Fitting a minibinder to a DUF4168 protein

The surface this binder covers is mostly helical, with hydrophobic side chains set among glutamines and glutamates, and a stretch of loop alongside. It belongs to a DUF4168 domain-containing protein from Cytophagales, and the binder is a 70-residue chain with three helices. Every structure and binding outcome here is computed, with no measurement behind it.

The target sequence: MNYSKVGDVLGKKFIYSLCFLLFMAGATMAQTTQPQQQQEPMQQEQPVRDDFSDAELEKFADVYVQVVEIQQQSEGEMLKAIEDENLDINRFNEILQAQQQQQSAADINATAEEMASFNNAAQKIMGVQKETETEMQQVIEQDLGVETYQQIIIAYQQSPDVQQKVNELLQNRVD

The starting binder: SDIIEYILVVQSNPKRAIEYYKKKIPRLGELIEKYRREGDKKASLILSKKMGRYGIDKNLLEEELEEEEQ

Each variant adds binder mutations to the incumbent, the best design so far, and is compared with it. Mutations carry forward only when their variant becomes the incumbent.

D57E, in helix 3, is predicted to improve binding. Asp57 only grazes the target's Tyr64, and the longer Glu57 has no steady partner. The binder shifts and its Met51 loses the target's Ile153, so the contacts leave the gain unexplained. This variant becomes the incumbent.

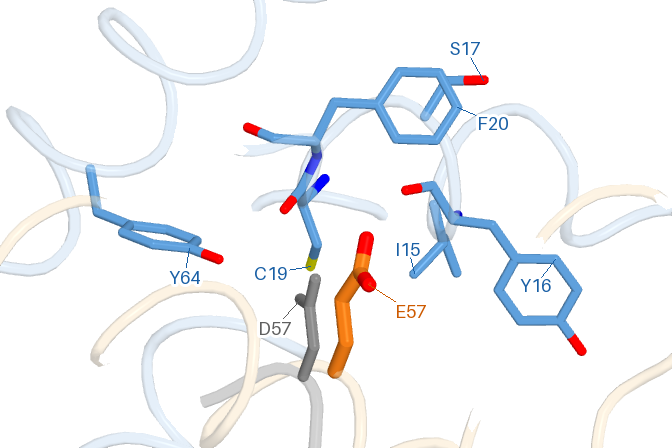
D57E near the target's Tyr64, with the old side chain in gray, the new one in orange and target residues in blue. Dashes in these pictures mark polar contacts in a single prediction; the text counts only contacts that most of the models share.

With L8F/A43F/N59V, computed binding goes down. Val59 still rests against the target's Tyr156 but cannot make Asn59's hydrogen bond to it, a plausible cost. Phe8 loses a faint touch on the target's Asn90, while Phe43 meets its Met29 as alanine did. The binder's Leu60 and Glu63 also lose contacts.

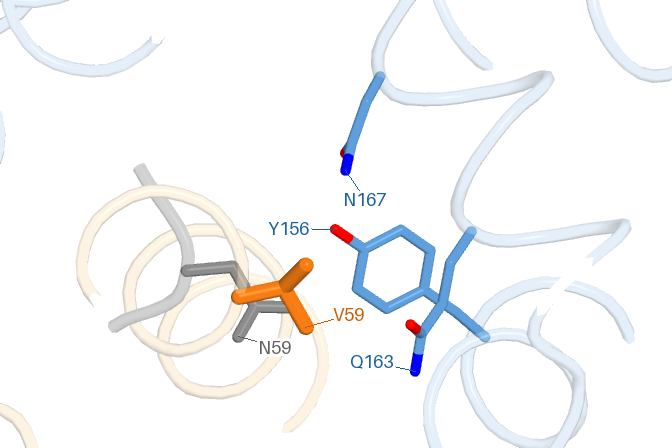
N59V with the target's Tyr156, Gln163 and Asn167.

V10A/S48R/K50F is predicted to impair binding sharply, and no reliable pose emerges. Of the replaced residues, only Ser48 has a steady partner, hydrogen bonding to the target's Gln150. Arginine may be too long for that spot, though the other mutations could contribute.

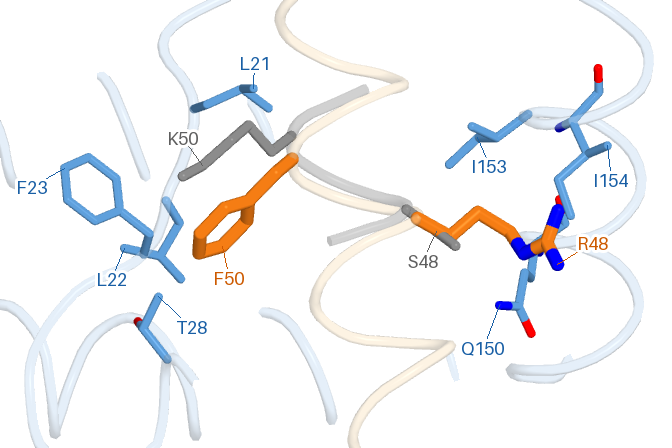
S48R and K50F overlaid on the incumbent's pose, near the target's Phe23, Gln150 and Ile154.

I46Y/K49I, both in helix 3, is computed to be favorable. Ile49 gives up lysine's salt bridge to the target's Glu133, keeps the packing on Ile140 and adds Met136, greasy neighbors that should suit a hydrocarbon side chain. Tyr46 lies against the target's Glu133, which Ile46 only brushed, and hydrogen bonds to Gln137. Either mutation could be responsible, and both enter the incumbent.

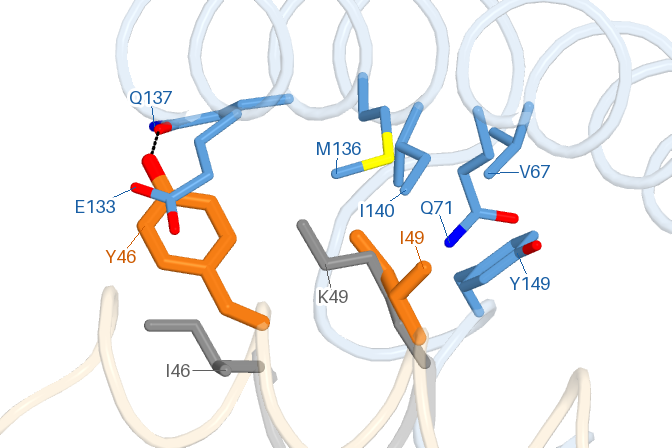
I46Y and K49I with the target's Glu133, Met136, Gln137 and Ile140.

M51F leaves computed binding about level. The ring keeps methionine's contact with the target's Gln157 and reaches Ile153, but the binder's Ile7 slips off the target's Glu75, perhaps canceling any benefit. Met51 stays.

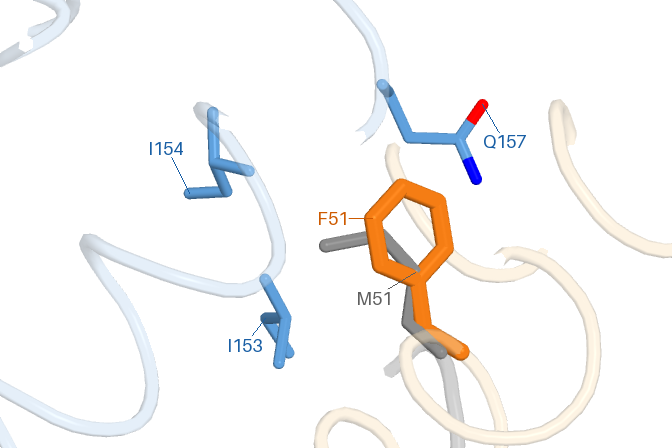
M51F beside the target's Ile153, Ile154 and Gln157.

Q11R/K42E makes little difference to predicted binding. Arg11, in helix 1, gains only glancing contact with the target's Glu75 and Leu79, and Glu42, in helix 3, loses lysine's light touch on Gln137. Both seem peripheral in this pose, and the incumbent stands.

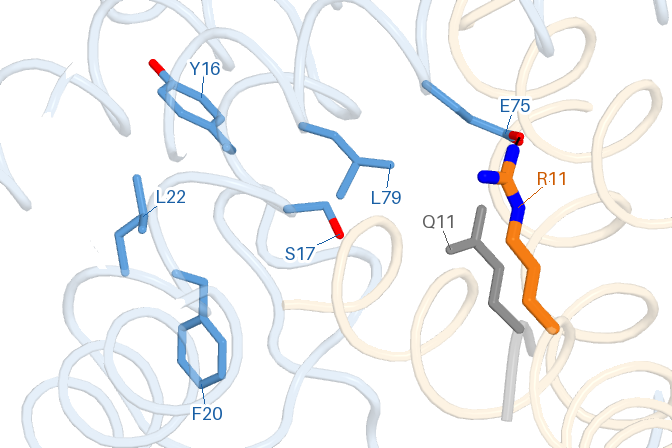
Q11R near the target's Glu75 and Leu79.

I4L/L45F is computed to be unfavorable. Ile4 nestles among the target's Ile82, Ile89, Phe92 and Asn93, whereas Leu4 keeps only Asn93, and the binder's Ile7 and Leu8 lose packing too. Phe45 adds the target's Ile140 to leucine's partners, Gln137 and Val146. The loosening of helix 1 looks the likelier cause: isoleucine and leucine are equally large but branch differently.

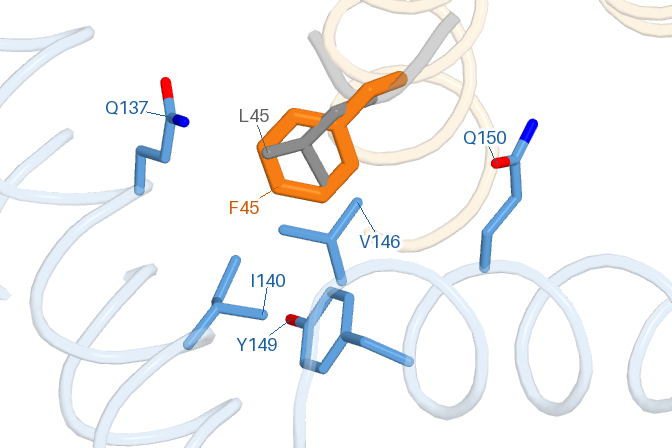
L45F among the target's Gln137, Ile140 and Val146.

Computed binding falls steeply with E5W/M51R/I56L, and the binder has no dependable placement. Ile56 normally sits among the target's Phe60, Tyr64, Tyr156 and Leu170, an aromatic-rich site that may be particular about shape. But the variant also charges position 51, beside the target's Gln157, and adds bulk near its Asn93, so the cause is unresolved.

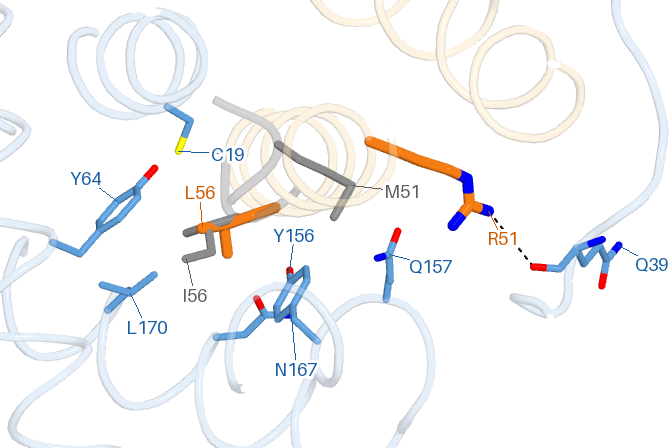
M51R and I56L with the target's Tyr64, Tyr156, Gln157 and Leu170.

Q11R alone is computed to be roughly neutral. Neither glutamine nor arginine holds a steady target contact here, and the incumbent is unchanged.

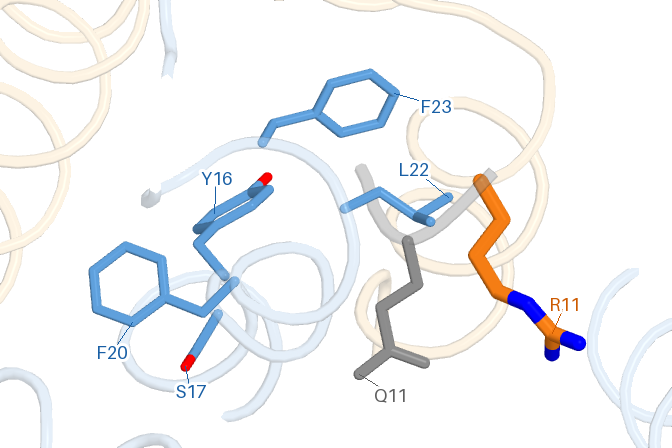
Q11R near the target's Tyr16, Phe20 and Leu22.

R16L/K24Q/G55F is predicted to impair binding. The helix 2 mutations make little or no target contact, while Phe55 presses on the target's Tyr156 and Gln157, which glycine only skims. The binder adopts a different pose, suggesting that the original one may lack room for a ring.

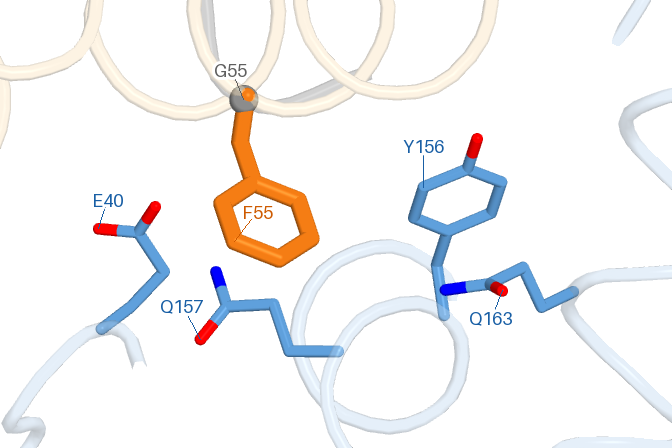
G55F near the target's Tyr156 and Gln157, with the old binder overlaid on the new pose.

Under G29A/K42E, computed binding hardly moves. Position 29 has no steady partner either way, and Glu42 brushes the target's Gln137 as lysine does. Helix 3 gains contacts elsewhere while helix 1 sheds some, and neither mutation is kept.

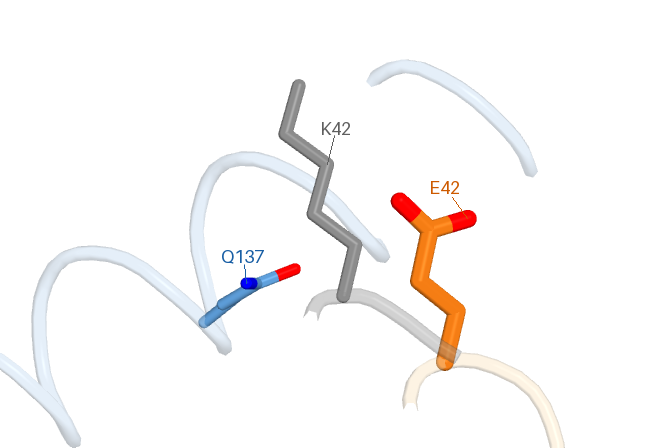
K42E beside the target's Gln137.

L8D/I25L sends computed binding down. Leu8 packs against the target's Ile89 and Asn93, but Asp8 holds neither, and the binder's Ile3 and Ile4 lose hydrophobic partners as well. Position 25 stays in faint contact with the target's Gln157. A short, charged side chain probably fits poorly on this oily face of helix 1.

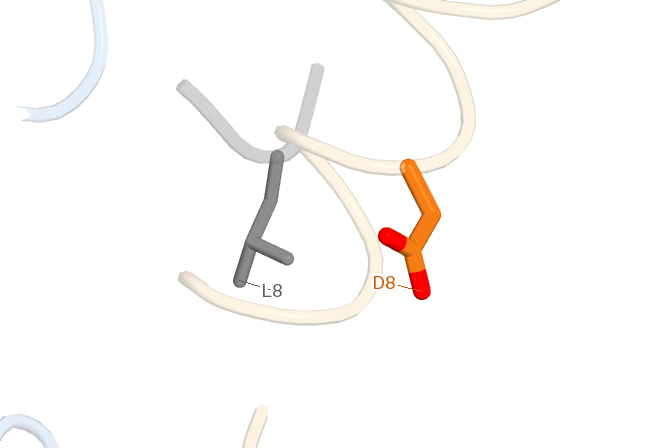
L8D, with the old binder overlaid on the new pose.

Q11R/R36L/K42E is computed to be favorable and becomes the incumbent. Since Q11R/K42E was neutral on the same background, R36L appears to make the difference, at least in their company. Why is unclear: Leu36, in helix 2, trades arginine's hydrogen bond to the target's Gln46 for a light touch on Gln150. Arg11 grazes the target's Leu79 and Glu42 has no steady partner, though farther along the binder's Glu63 gains a hydrogen bond to the target's Gln171.

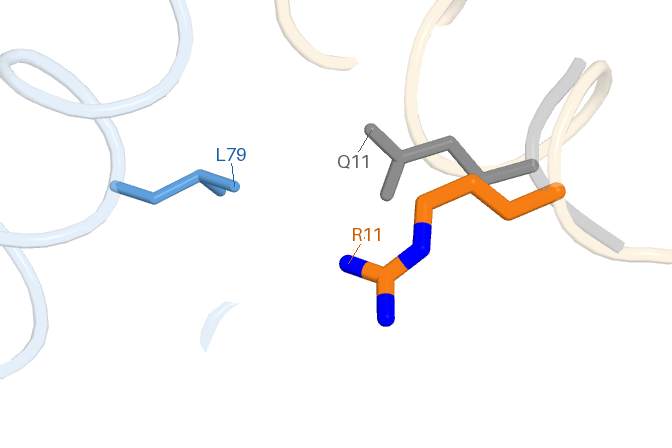
Q11R near the target's Leu79, with the old binder overlaid on the new pose.

S1L/R11E/R53L is predicted to impair binding severely. Arg53 lies along the target's Val68 and Gln71 and forms a salt bridge with Glu75, while Leu53 settles on Tyr64 and Val67 with no charge to offer. Leu1 loses serine's packing on the target's Leu96 and hydrogen bond to Gln100, and Glu11 has no steady contact. The lost polar pairings are plausible causes, though neither is tested alone.

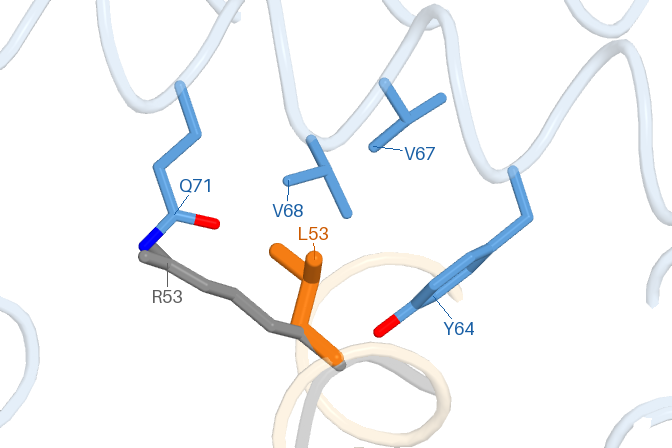
R53L with the target's Tyr64, Val67, Val68 and Gln71, the old binder overlaid on the new pose.

I7T/R11Y/R37E brings a large drop in computed binding. The smaller, polar Thr7 loses isoleucine's hold on the target's Glu75 and Leu79, and the binder's Ile3 and Ile4 lose packing too. Glu37 lands near the target's Glu45, where like charges should repel. Tyr11 finds the target's Gly11 and Phe14, apparently without compensating.

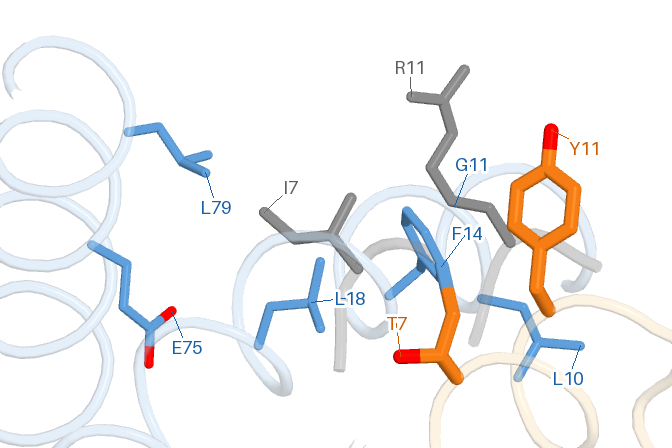
I7T and R11Y with the target's Gly11, Phe14, Glu75 and Leu79.

Computed binding goes up with R37L/Y46I/L47V, and all three are kept. Leu37 packs on Pro41 in the target's loop, a nonpolar match where arginine had no steady partner. Ile46 gives up tyrosine's hydrogen bond but lies against the target's Glu133 and Gln137, and Val47 loses a slight touch on Tyr16. Credit cannot be divided, but tyrosine is evidently dispensable at 46, hinting that K49I mattered more in their earlier pairing.

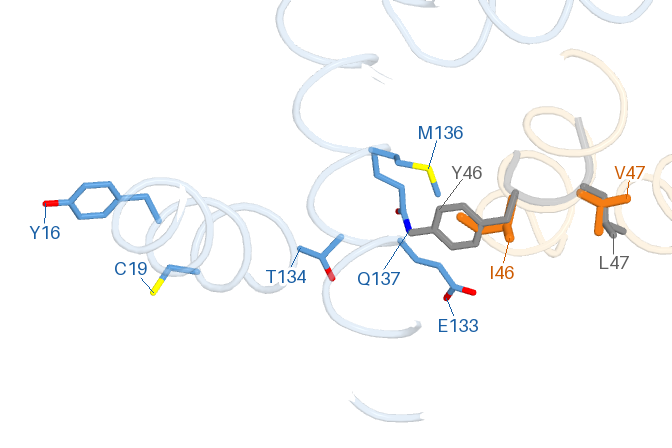
Y46I and L47V near the target's Tyr16, Glu133 and Gln137.

I7L/L37K is computed to be unfavorable. Leu7 keeps the target's Leu79 but loses Glu75, and Lys37 leaves Pro41 for a weak brush with Met42. Either loss of packing could explain the decline, despite contacts regained by the binder's Ser1 and Ile4.

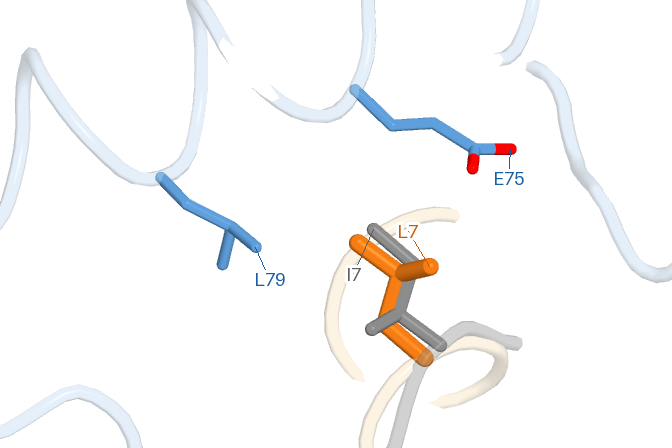
I7L beside the target's Glu75 and Leu79.

I56W/L60Y/E63T is predicted to impair binding greatly, leaving no trustworthy pose. Tryptophan may overfill the aromatic site that holds Ile56. The variant also replaces Leu60, which rests on the target's Asn167 and Gln171, and Glu63, which hydrogen bonds to Gln171, so the whole end of helix 3 is altered at once.

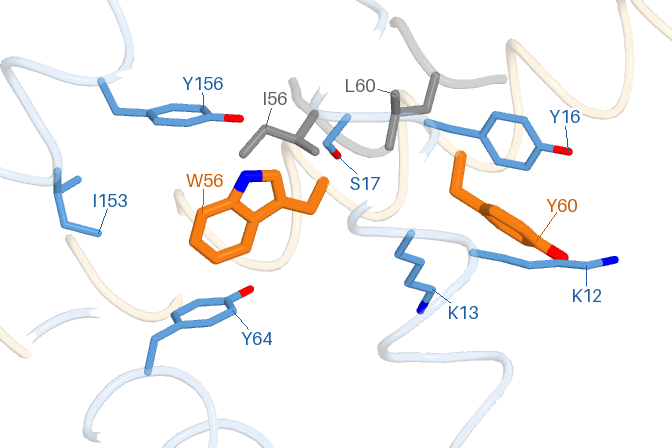
I56W and L60Y with the target's Tyr64, Ile153 and Tyr156.

The best design overall is the one reached with R37L/Y46I/L47V. It differs from the start by Q11R/R36L/R37L/K42E/L47V/K49I/D57E, with position 46 back at isoleucine. Its predicted binding is far better than the starting design's, and its interface is modelled with confidence.

Its sequence: SDIIEYILVVRSNPKRAIEYYKKKIPRLGELIEKYLLEGDKEASLIVSIKMGRYGIEKNLLEEELEEEEQ

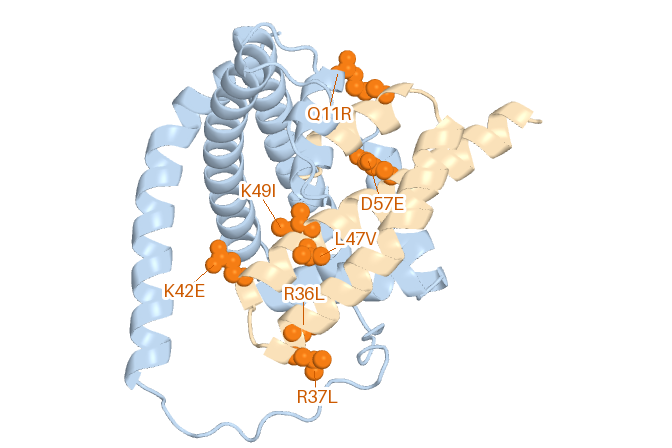
The final complex, with the target in pale blue, the binder in pale orange and side chains that differ from the start as orange spheres.

The predictions favor a binder that grips this target with helices 1 and 3. On helix 1, that means Ile3, Ile4, Ile7 and Leu8 against the target's Met78, Leu79, Ile82, Ile89 and Phe92. On helix 3, it means Leu45 on the target's Val146, Ile49 on Met136 and Ile140, and Ile56 among Phe60, Tyr64, Tyr156 and Leu170. Helix 2 adds Leu37 on the target's Pro41 and does better with leucine than arginine at 36.

Around that hydrophobic packing, the favored designs keep well-placed polar groups: the binder's small Ser48 at the target's Gln150, Arg53 at Glu75, Asn59 at Tyr156 and Glu63 at Gln171. The predictions argue against polar or charged residues at 7 and 8, a charge at 37, bulk at 48, 55 or 56, and even leucine in place of Ile4, Ile7 or Ile56. Those warnings come from variants with several mutations, so each is an inference rather than a rule.